# Designing a nanobody against a DUF2188 domain

A surface that mixes charged, aromatic and greasy groups poses an awkward chemical problem. A binder has to cover the nonpolar patches while compensating every polar group it strips of water, and a charge that attracts one residue may repel its neighbor. The site here, on a DUF2188 domain-containing protein from Verrucomicrobiota, is such a surface.

Target sequence: MTTLIEIRPHRGGWQCYEGKGVAPYFIEADAKGSAIDYATNRMKGRTGEIRVYDAAGAIERTIAFDGCR

Starting nanobody: QVQLVETGGGLVQAGGSLRLSCAASGRTIRNYDMAWFRQAPGTEREFVALINVGGKTWYADSVKGRFVISRDNDKNMAYLQMNSLKSEDTAIYYCGARPNYTDDDEDPDDDDDYWGQGTQVTVSS

This is the structural model for those sequences.
Amino acid sequence: MTTLIEIRPHRGGWQCYEGKGVAPYFIEADAKGSAIDYATNRMKGRTGEIRVYDAAGAIERTIAFDGCR
Amino acid sequence: QVQLVETGGGLVQAGGSLRLSCAASGRTIRNYDMAWFRQAPGTEREFVALINVGGKTWYADSVKGRFVISRDNDKNMAYLQMNSLKSEDTAIYYCGARPNYTDDDEDPDDDDDYWGQGTQVTVSS
Repeated sequence: MTTLIEIRPHRGGWQCYEGKGVAPYFIEADAKGSAIDYATNRMKGRTGEIRVYDAAGAIERTIAFDGCR
Repeated sequence: QVQLVETGGGLVQAGGSLRLSCAASGRTIRNYDMAWFRQAPGTEREFVALINVGGKTWYADSVKGRFVISRDNDKNMAYLQMNSLKSEDTAIYYCGARPNYTDDDEDPDDDDDYWGQGTQVTVSS
């Protein structure tokens, strides 16, 4: 199973997307860092990637996971 | 297959405290991230707090330092302690559950999120 979590800027904050459902949204200082921290913790022991997007909708960073963590 | 029931909502004066409870049934919550969201009339549902399967927590900036999320896997419960309440905290509060299985876990039967019915919190000035 391959998991994808997308982290996108949204209305001055940072929104996590993981298919449908319950997705946290962070605003103010270090919102991007909080979103990445949340997503990294969800990827522990799983295979997949986190994609972080910039304001123009381009991928700024990709973090890959191989299920070992 | 997971049912969530929120309790503990009510009317409270500004500066007061409430403790919300979320009782889960159908499955153990030990493989679920548990979260609270809220929605006031005319607004979108807003993230409040999340506690992952390992007990690590994340909060919306608007509630940080005032609200504390917790879980009790043995009782199949999640909680939201709300302190120093403000009028802008007035909303329907929803408990949510999101599967968090690893590659080593049994293949989950479904990967849906679950929501409770909500409980009203009203903060008067």

None of these nanobodies has been made or assayed; all structures and binding effects are predictions. Residues are numbered sequentially along each chain, without an antibody numbering scheme.

In the starting model, the nanobody's framework covers target V22 and P24, its CDR2 loop lies against the helix carrying target D37 and Y38, and CDR3 reaches from target E18 to T47. Each variant applies script-chosen replacements to the working design, meaning the best nanobody so far, and is compared with it.

1. D113->R reverses a charge in CDR3, where the aspartate rests against target G21 and V22 and hydrogen-bonds to the V22 backbone. The replacement is predicted to be deleterious. Arginine leans on target K20 instead, and binder R98 and D103 each lose a hydrogen bond to the target backbone. A short hydrogen-bond acceptor probably fits this loop better than a long donor.

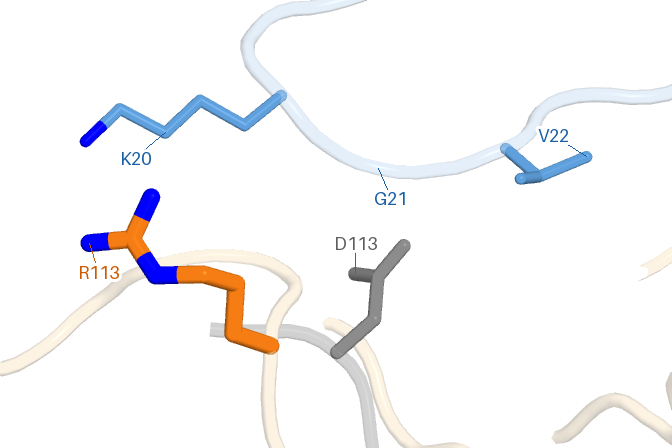
D113->R beside target K20, G21 and V22, with the old side chain in gray, the new one in orange and target residues in blue. Each close-up shows one of several predicted models, with close polar atoms joined by dashes; a bond that most other predictions lack is treated as absent in the text.

2. R98->P replaces a CDR3 arginine that forms a salt bridge with target E18, bonds to the backbone of K20 and V22, and touches G21, V22 and R42. This variant scores far below the working design. No reliable bound arrangement emerges, so its contacts are unknown. Proline cannot donate those hydrogen bonds, and its ring may also distort the loop.

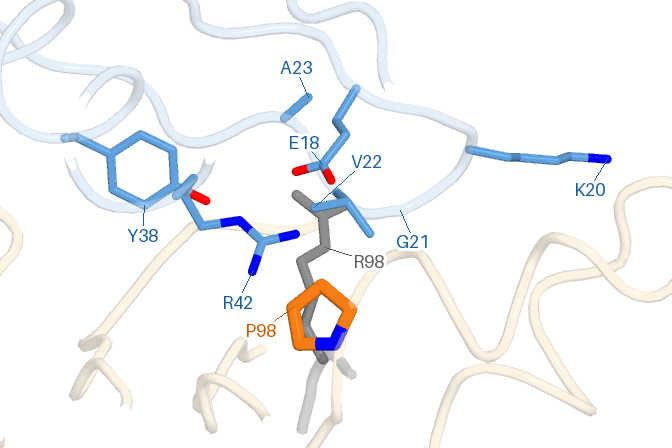
R98->P among target residues including E18, K20, V22 and R42.

3. N100->Y puts an aromatic ring in CDR3, where asparagine only grazes target R42 and R46. The change is predicted to be beneficial, and Y100 joins the working design. Tyrosine hydrogen-bonds to the backbone of target K44, while binder R98 gains a bond to the backbone of target E18. The longer side chain seems to span a gap that asparagine leaves open.

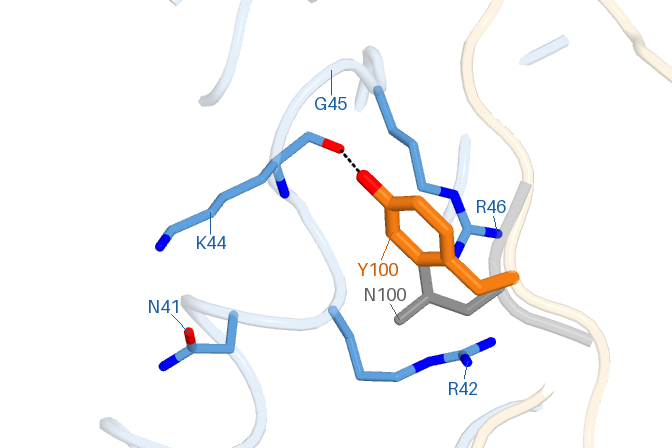
N100->Y with target N41, R42, K44, G45 and R46.

4. P99->Y + Y101->Q changes the residues flanking that tyrosine, which use their own backbones to bond to target R42 and R46, respectively. Together they are predicted to be strongly deleterious. Both bonds survive, binder Y100 gains contact with target R42, and binder D103 loses its packing against target T47. These small shifts do not explain so large a drop, and neither replacement can be singled out.

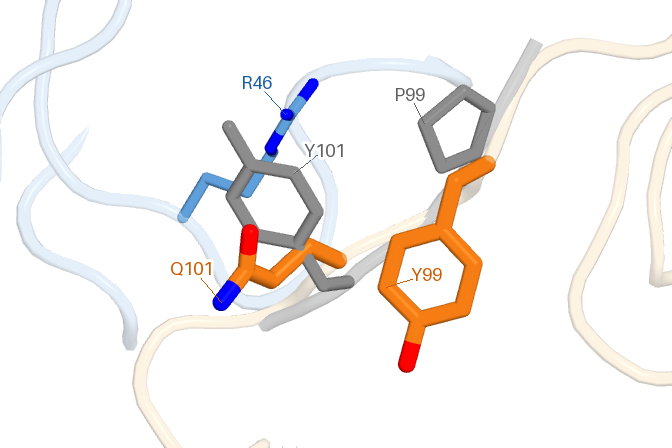
P99->Y + Y101->Q with target R46.

5. R98->K keeps the positive charge of an arginine that pairs with target E18 and bonds to the backbone of E18, K20 and V22, close to the target's own R42. The variant scores far above the working design, so K98 is carried forward. Lysine retains the backbone bonds to target E18 and V22 and still lies against E18, V22 and R42. The salt bridge and the K20 bond disappear, but so does the close approach of like charges. Relief of that repulsion plausibly outweighs the losses.

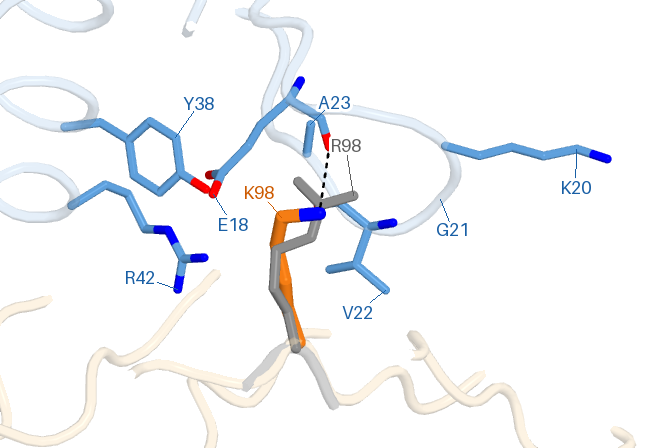
R98->K among target residues including E18, K20, V22 and R42.

6. P99->N + Y114->R alters the proline whose backbone bonds to target R42 and a CDR3 tyrosine that just brushes target V22. The pair scores far below the working design. The nanobody cannot be placed with confidence. Losing proline's rigidity could loosen CDR3, or the added charge could disturb it, but the two effects cannot be separated.

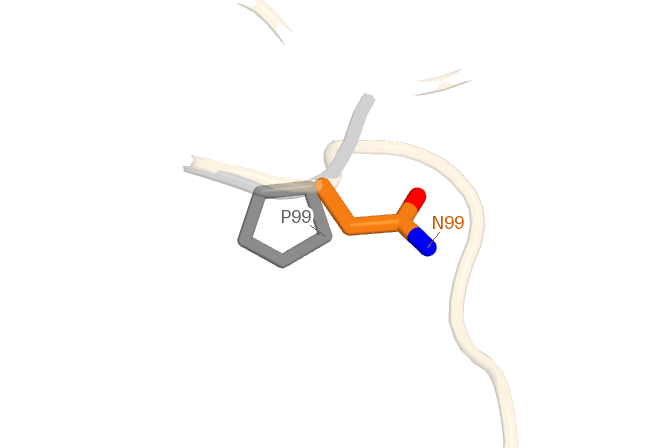
P99->N, with the variant overlaid on the earlier design's pose and no target residue near enough to draw.

7. Y101->I exchanges a tyrosine whose backbone hydrogen-bonds to target R46. It is predicted to be strongly deleterious. Isoleucine hardly reaches R46, and binder T102 and D103 lose contacts with target G45. Elsewhere, binder K98 trades its bond to target V22 for one to K20, while binder A97 pairs with the V22 backbone. Branching next to the main chain may change the loop's shape, which would let a side chain matter even where the backbone makes the contact.

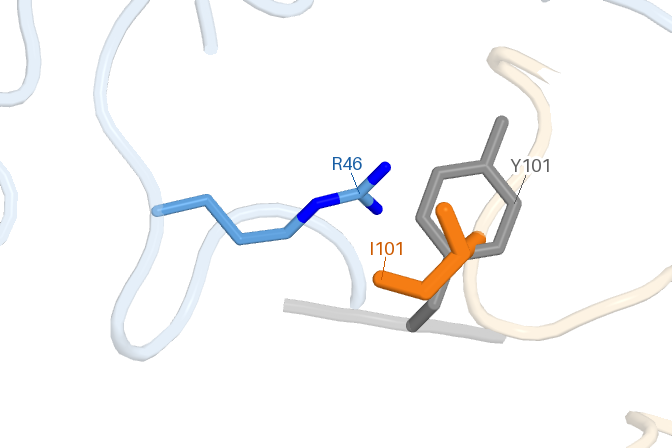
Y101->I near target R46, with the old binder overlaid on the new pose.

8. K98->F substitutes a phenyl ring for the lysine that bonds to the backbone of target E18 and V22. The result scores far below the working design, and the model settles on no dependable complex. Phenylalanine is probably too broad and too nonpolar for a spot where backbone oxygens need a donor.

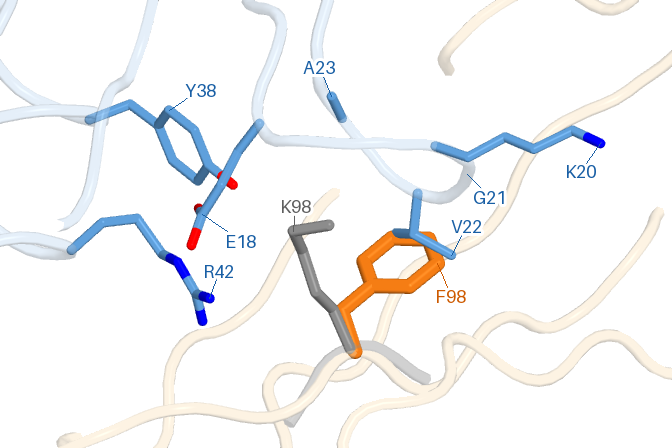
K98->F overlaid on the earlier design's pose, with target residues including E18, V22, Y38 and R42.

9. W58->Q + Y100->Q replaces two aromatics. In CDR2, W58 lies across target F26, D37, Y38 and N41 and hydrogen-bonds to D37, while binder Y100 bonds to the backbone of target K44. The combination is predicted to be strongly deleterious and gives no trustworthy binding geometry. Losing tryptophan's broad face is a plausible cause, although the tyrosine may matter as well.

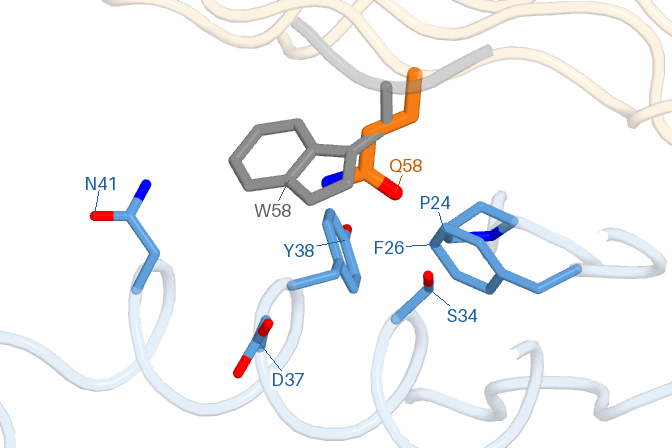
W58->Q with target residues including F26, D37, Y38 and N41.

10. G96->D + Y114->D places an acid near each end of CDR3, at positions that make only glancing contact with target V22. This variant falls far below the working design, with its placement too uncertain to read. Carboxylates may be costly beside a greasy valine, especially in an already acidic loop, but either replacement could be responsible.

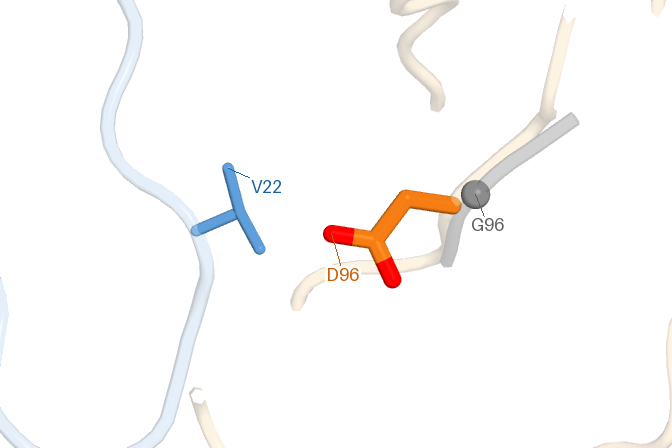
G96->D beside target V22.

11. A35->F enlarges a CDR1 alanine that scarcely meets target V22. The variant scores below the working design. The ring does reach target V22, P24 and Y38, binder L50 gains contact with target P24, and binder E44 bonds to target H10. These gains leave the outcome unexplained, though the extra bulk may crowd the interface.

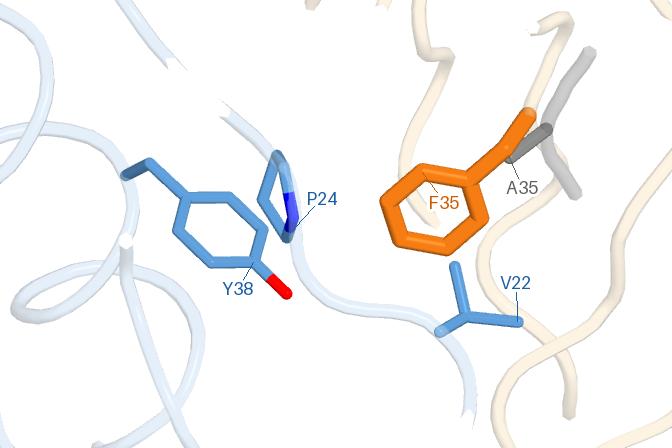
A35->F with target V22, P24 and Y38.

12. D103->L swaps a CDR3 aspartate for a nonpolar residue of similar shape. The aspartate pairs backbone to backbone with target G45, rests against R46 and T47, and bonds to both the backbone and side chain of T47. The predicted effect is strongly deleterious. Leucine keeps only the packing against T47; binder Y101 picks up target M1, and binder K98 loses packing against target E18. The carboxylate probably pins this stretch of loop in place.

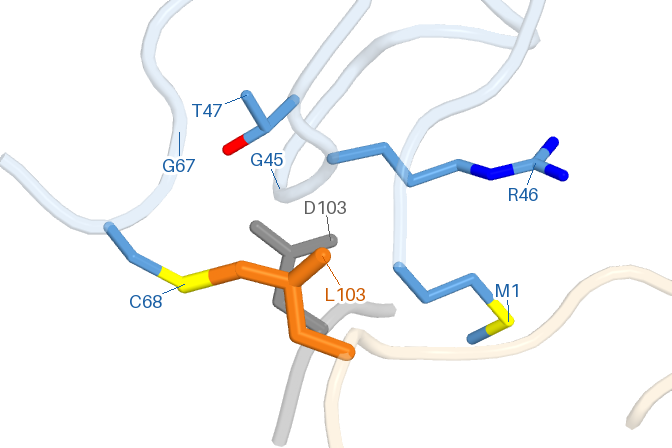
D103->L with target residues including M1, G45, R46 and T47.

13. Y100->D offers an acid to a basic patch, replacing the tyrosine that bonds to the backbone of target K44. It scores far below the working design. Aspartate forms a salt bridge with target R46, and binder E44 touches target R11, but binder D103 loses its packing against target R46 and its bonds to the G45 and T47 backbone. The new ion pair appears to come at the expense of the neighboring network.

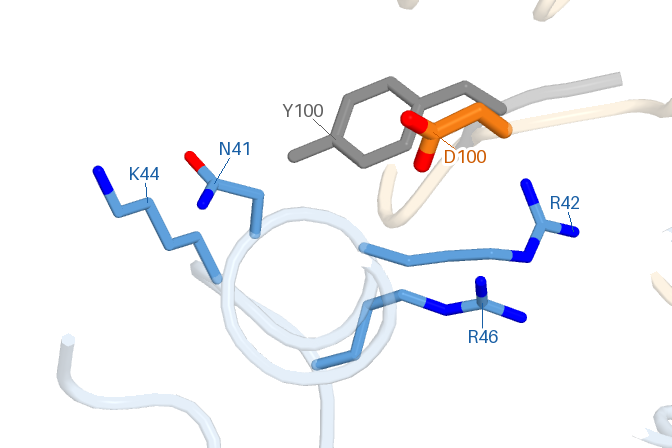
Y100->D with target N41, R42, K44 and R46.

14. W58->H + D103->L changes both the tryptophan on the target helix and the aspartate bonded to target G45 and T47. The pair is predicted to be strongly deleterious, and no convincing complex forms in the model. D103->L is already very costly alone, so this says little about histidine, although its smaller ring would presumably cover less of the helix.

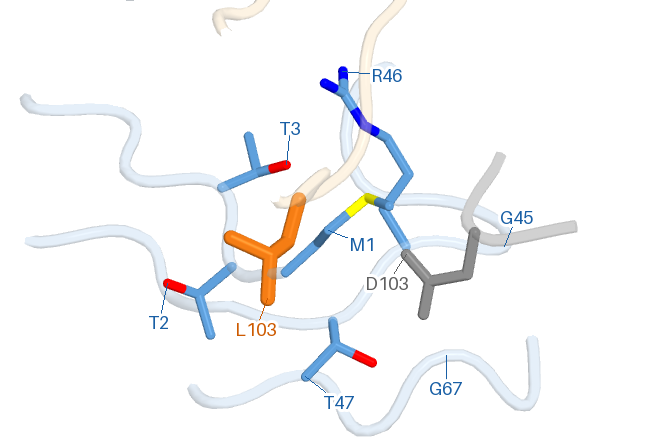
D103->L overlaid on the earlier design's pose, with target residues including G45, R46 and T47.

15. K98->E reverses the charge of the lysine nestled among target E18, V22 and R42. The variant scores far below the working design. Glutamate touches target G21 and P24 and bonds to the V22 and A23 backbone, but sits near the like charge of E18. The nanobody shifts, gaining contacts with target R11, P24 and Y38 while binder residues 100 to 102 lose contacts with target K44, G45 and R46. Repulsion from E18 may drive this rearrangement.

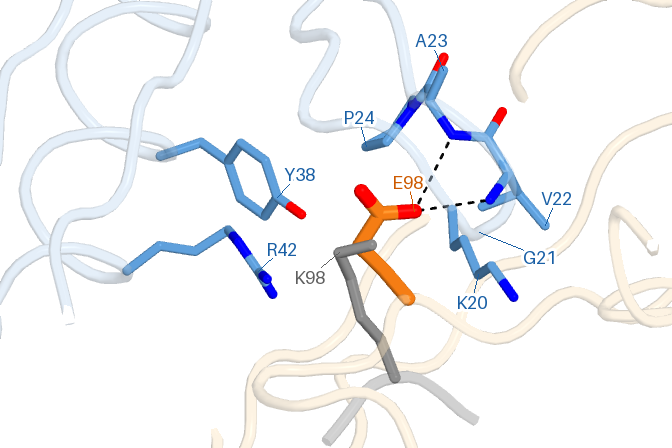
K98->E with target residues including G21, V22, A23 and P24.

16. K98->I puts a branched hydrocarbon in place of the same lysine, with its bonds to the backbone of target E18 and V22. The replacement is predicted to be strongly deleterious. Isoleucine merely skims target V22 and R42. Avoiding charge repulsion is apparently insufficient without the reach and the donor group that lysine and arginine share.

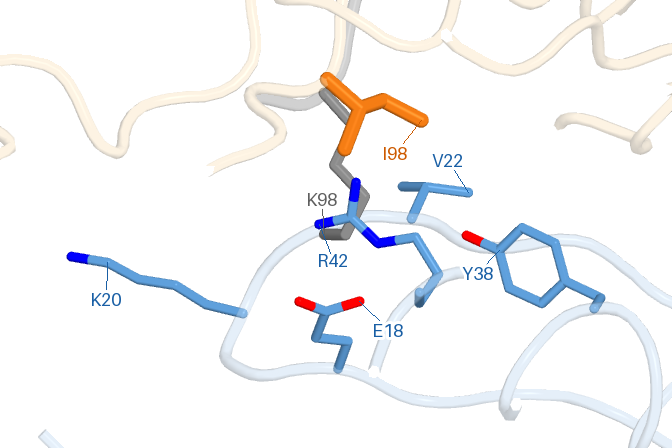
K98->I with target E18, K20, V22, Y38 and R42.

17. E106->Y + D111->E changes two CDR3 acids that have no consistent contact with the target. The variant scores above the working design, and both replacements are kept. Y106 settles against target M1, E111 still has no lasting partner on the target, and binder Y100 now lies against target R42 and R46. The added tyrosine contact is a tempting explanation, but neither replacement is tried alone, so the credit belongs to the pair.

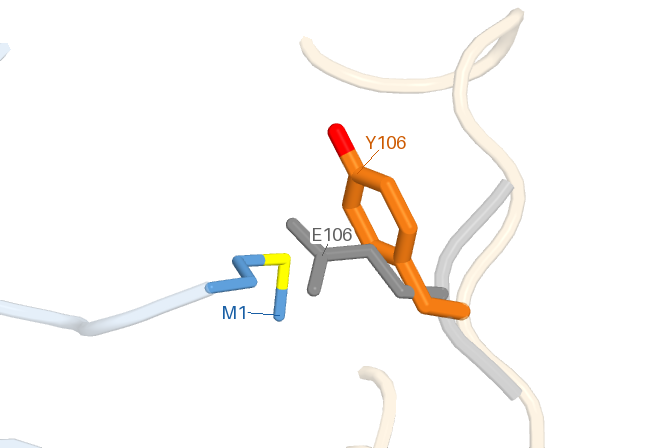
E106->Y beside target M1.

18. Y100->N restores the original asparagine where tyrosine touches target R42 and R46 and bonds to the K44 backbone. The reversion is predicted to be deleterious, so Y100 stays. Asparagine bonds to target R46 but supplies neither the packing nor the K44 bond. As in variant 3, a long ring with a polar tip seems the better fit.

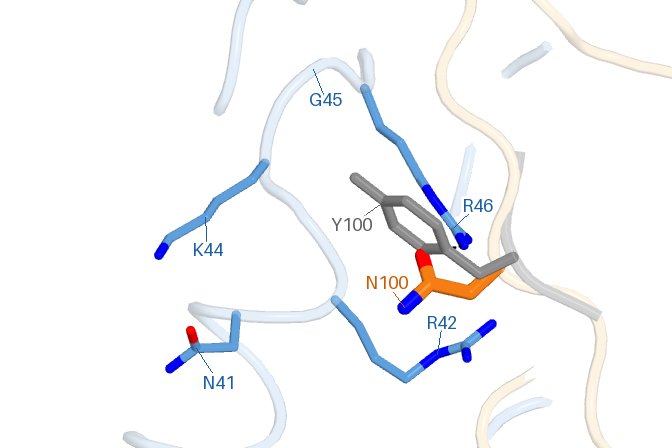
Y100->N with target N41, R42, K44, G45 and R46.

The best design overall carries R98->K + N100->Y + E106->Y + D111->E. It scores far above the starting nanobody, and its interface is predicted with confidence.

Final sequence: QVQLVETGGGLVQAGGSLRLSCAASGRTIRNYDMAWFRQAPGTEREFVALINVGGKTWYADSVKGRFVISRDNDKNMAYLQMNSLKSEDTAIYYCGAKPYYTDDDYDPDDEDDYWGQGTQVTVSS

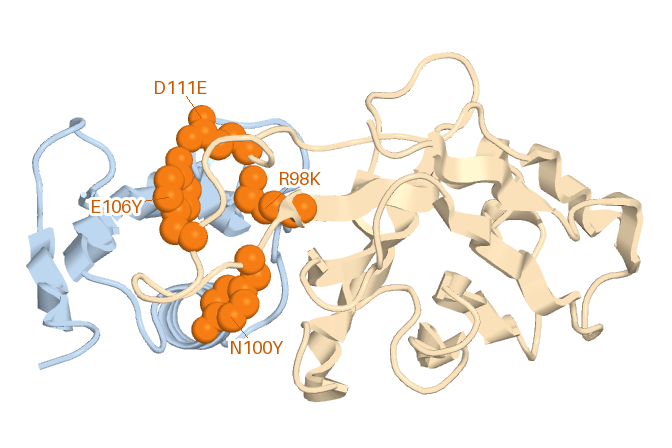
The final complex, with the target in pale blue, the binder in pale orange and side chains that differ from the start as orange spheres.

For this target, the predictions favor a CDR3 that satisfies exposed backbone. Binder position 98 needs a long, flexible, positive hydrogen-bond donor, with lysine preferred to arginine beside target R42. Tyrosine is favored at 100, where it lies against the target's arginines and reaches the K44 backbone. Aspartates are favored at binder positions 103 and 113, bonding to target T47 and V22. Binder Y101 is worth keeping, probably for loop shape, as is P99, though it is only ever changed in pairs. Y106 and E111 are favored together.

Outside that loop, the modelled interface rests on a broad aromatic, binder W58, against the target helix, and on framework F37, F47 and W115 over the target loop around V22 and P24. Binder D33, E44, K56 and K64 form salt bridges with target R42, R11, D37 and E28, respectively. These roles are read from the structure, since none of these residues is replaced alone.

The predictions disfavor nonpolar or acidic residues at binder position 98, aspartate at 100, isoleucine at 101, leucine at 103, arginine at 113 and a bulky ring at 35. Above all, they discourage gaining a salt bridge or extra nonpolar contact at the cost of the hydrogen bonds that hold CDR3 against the target's backbone.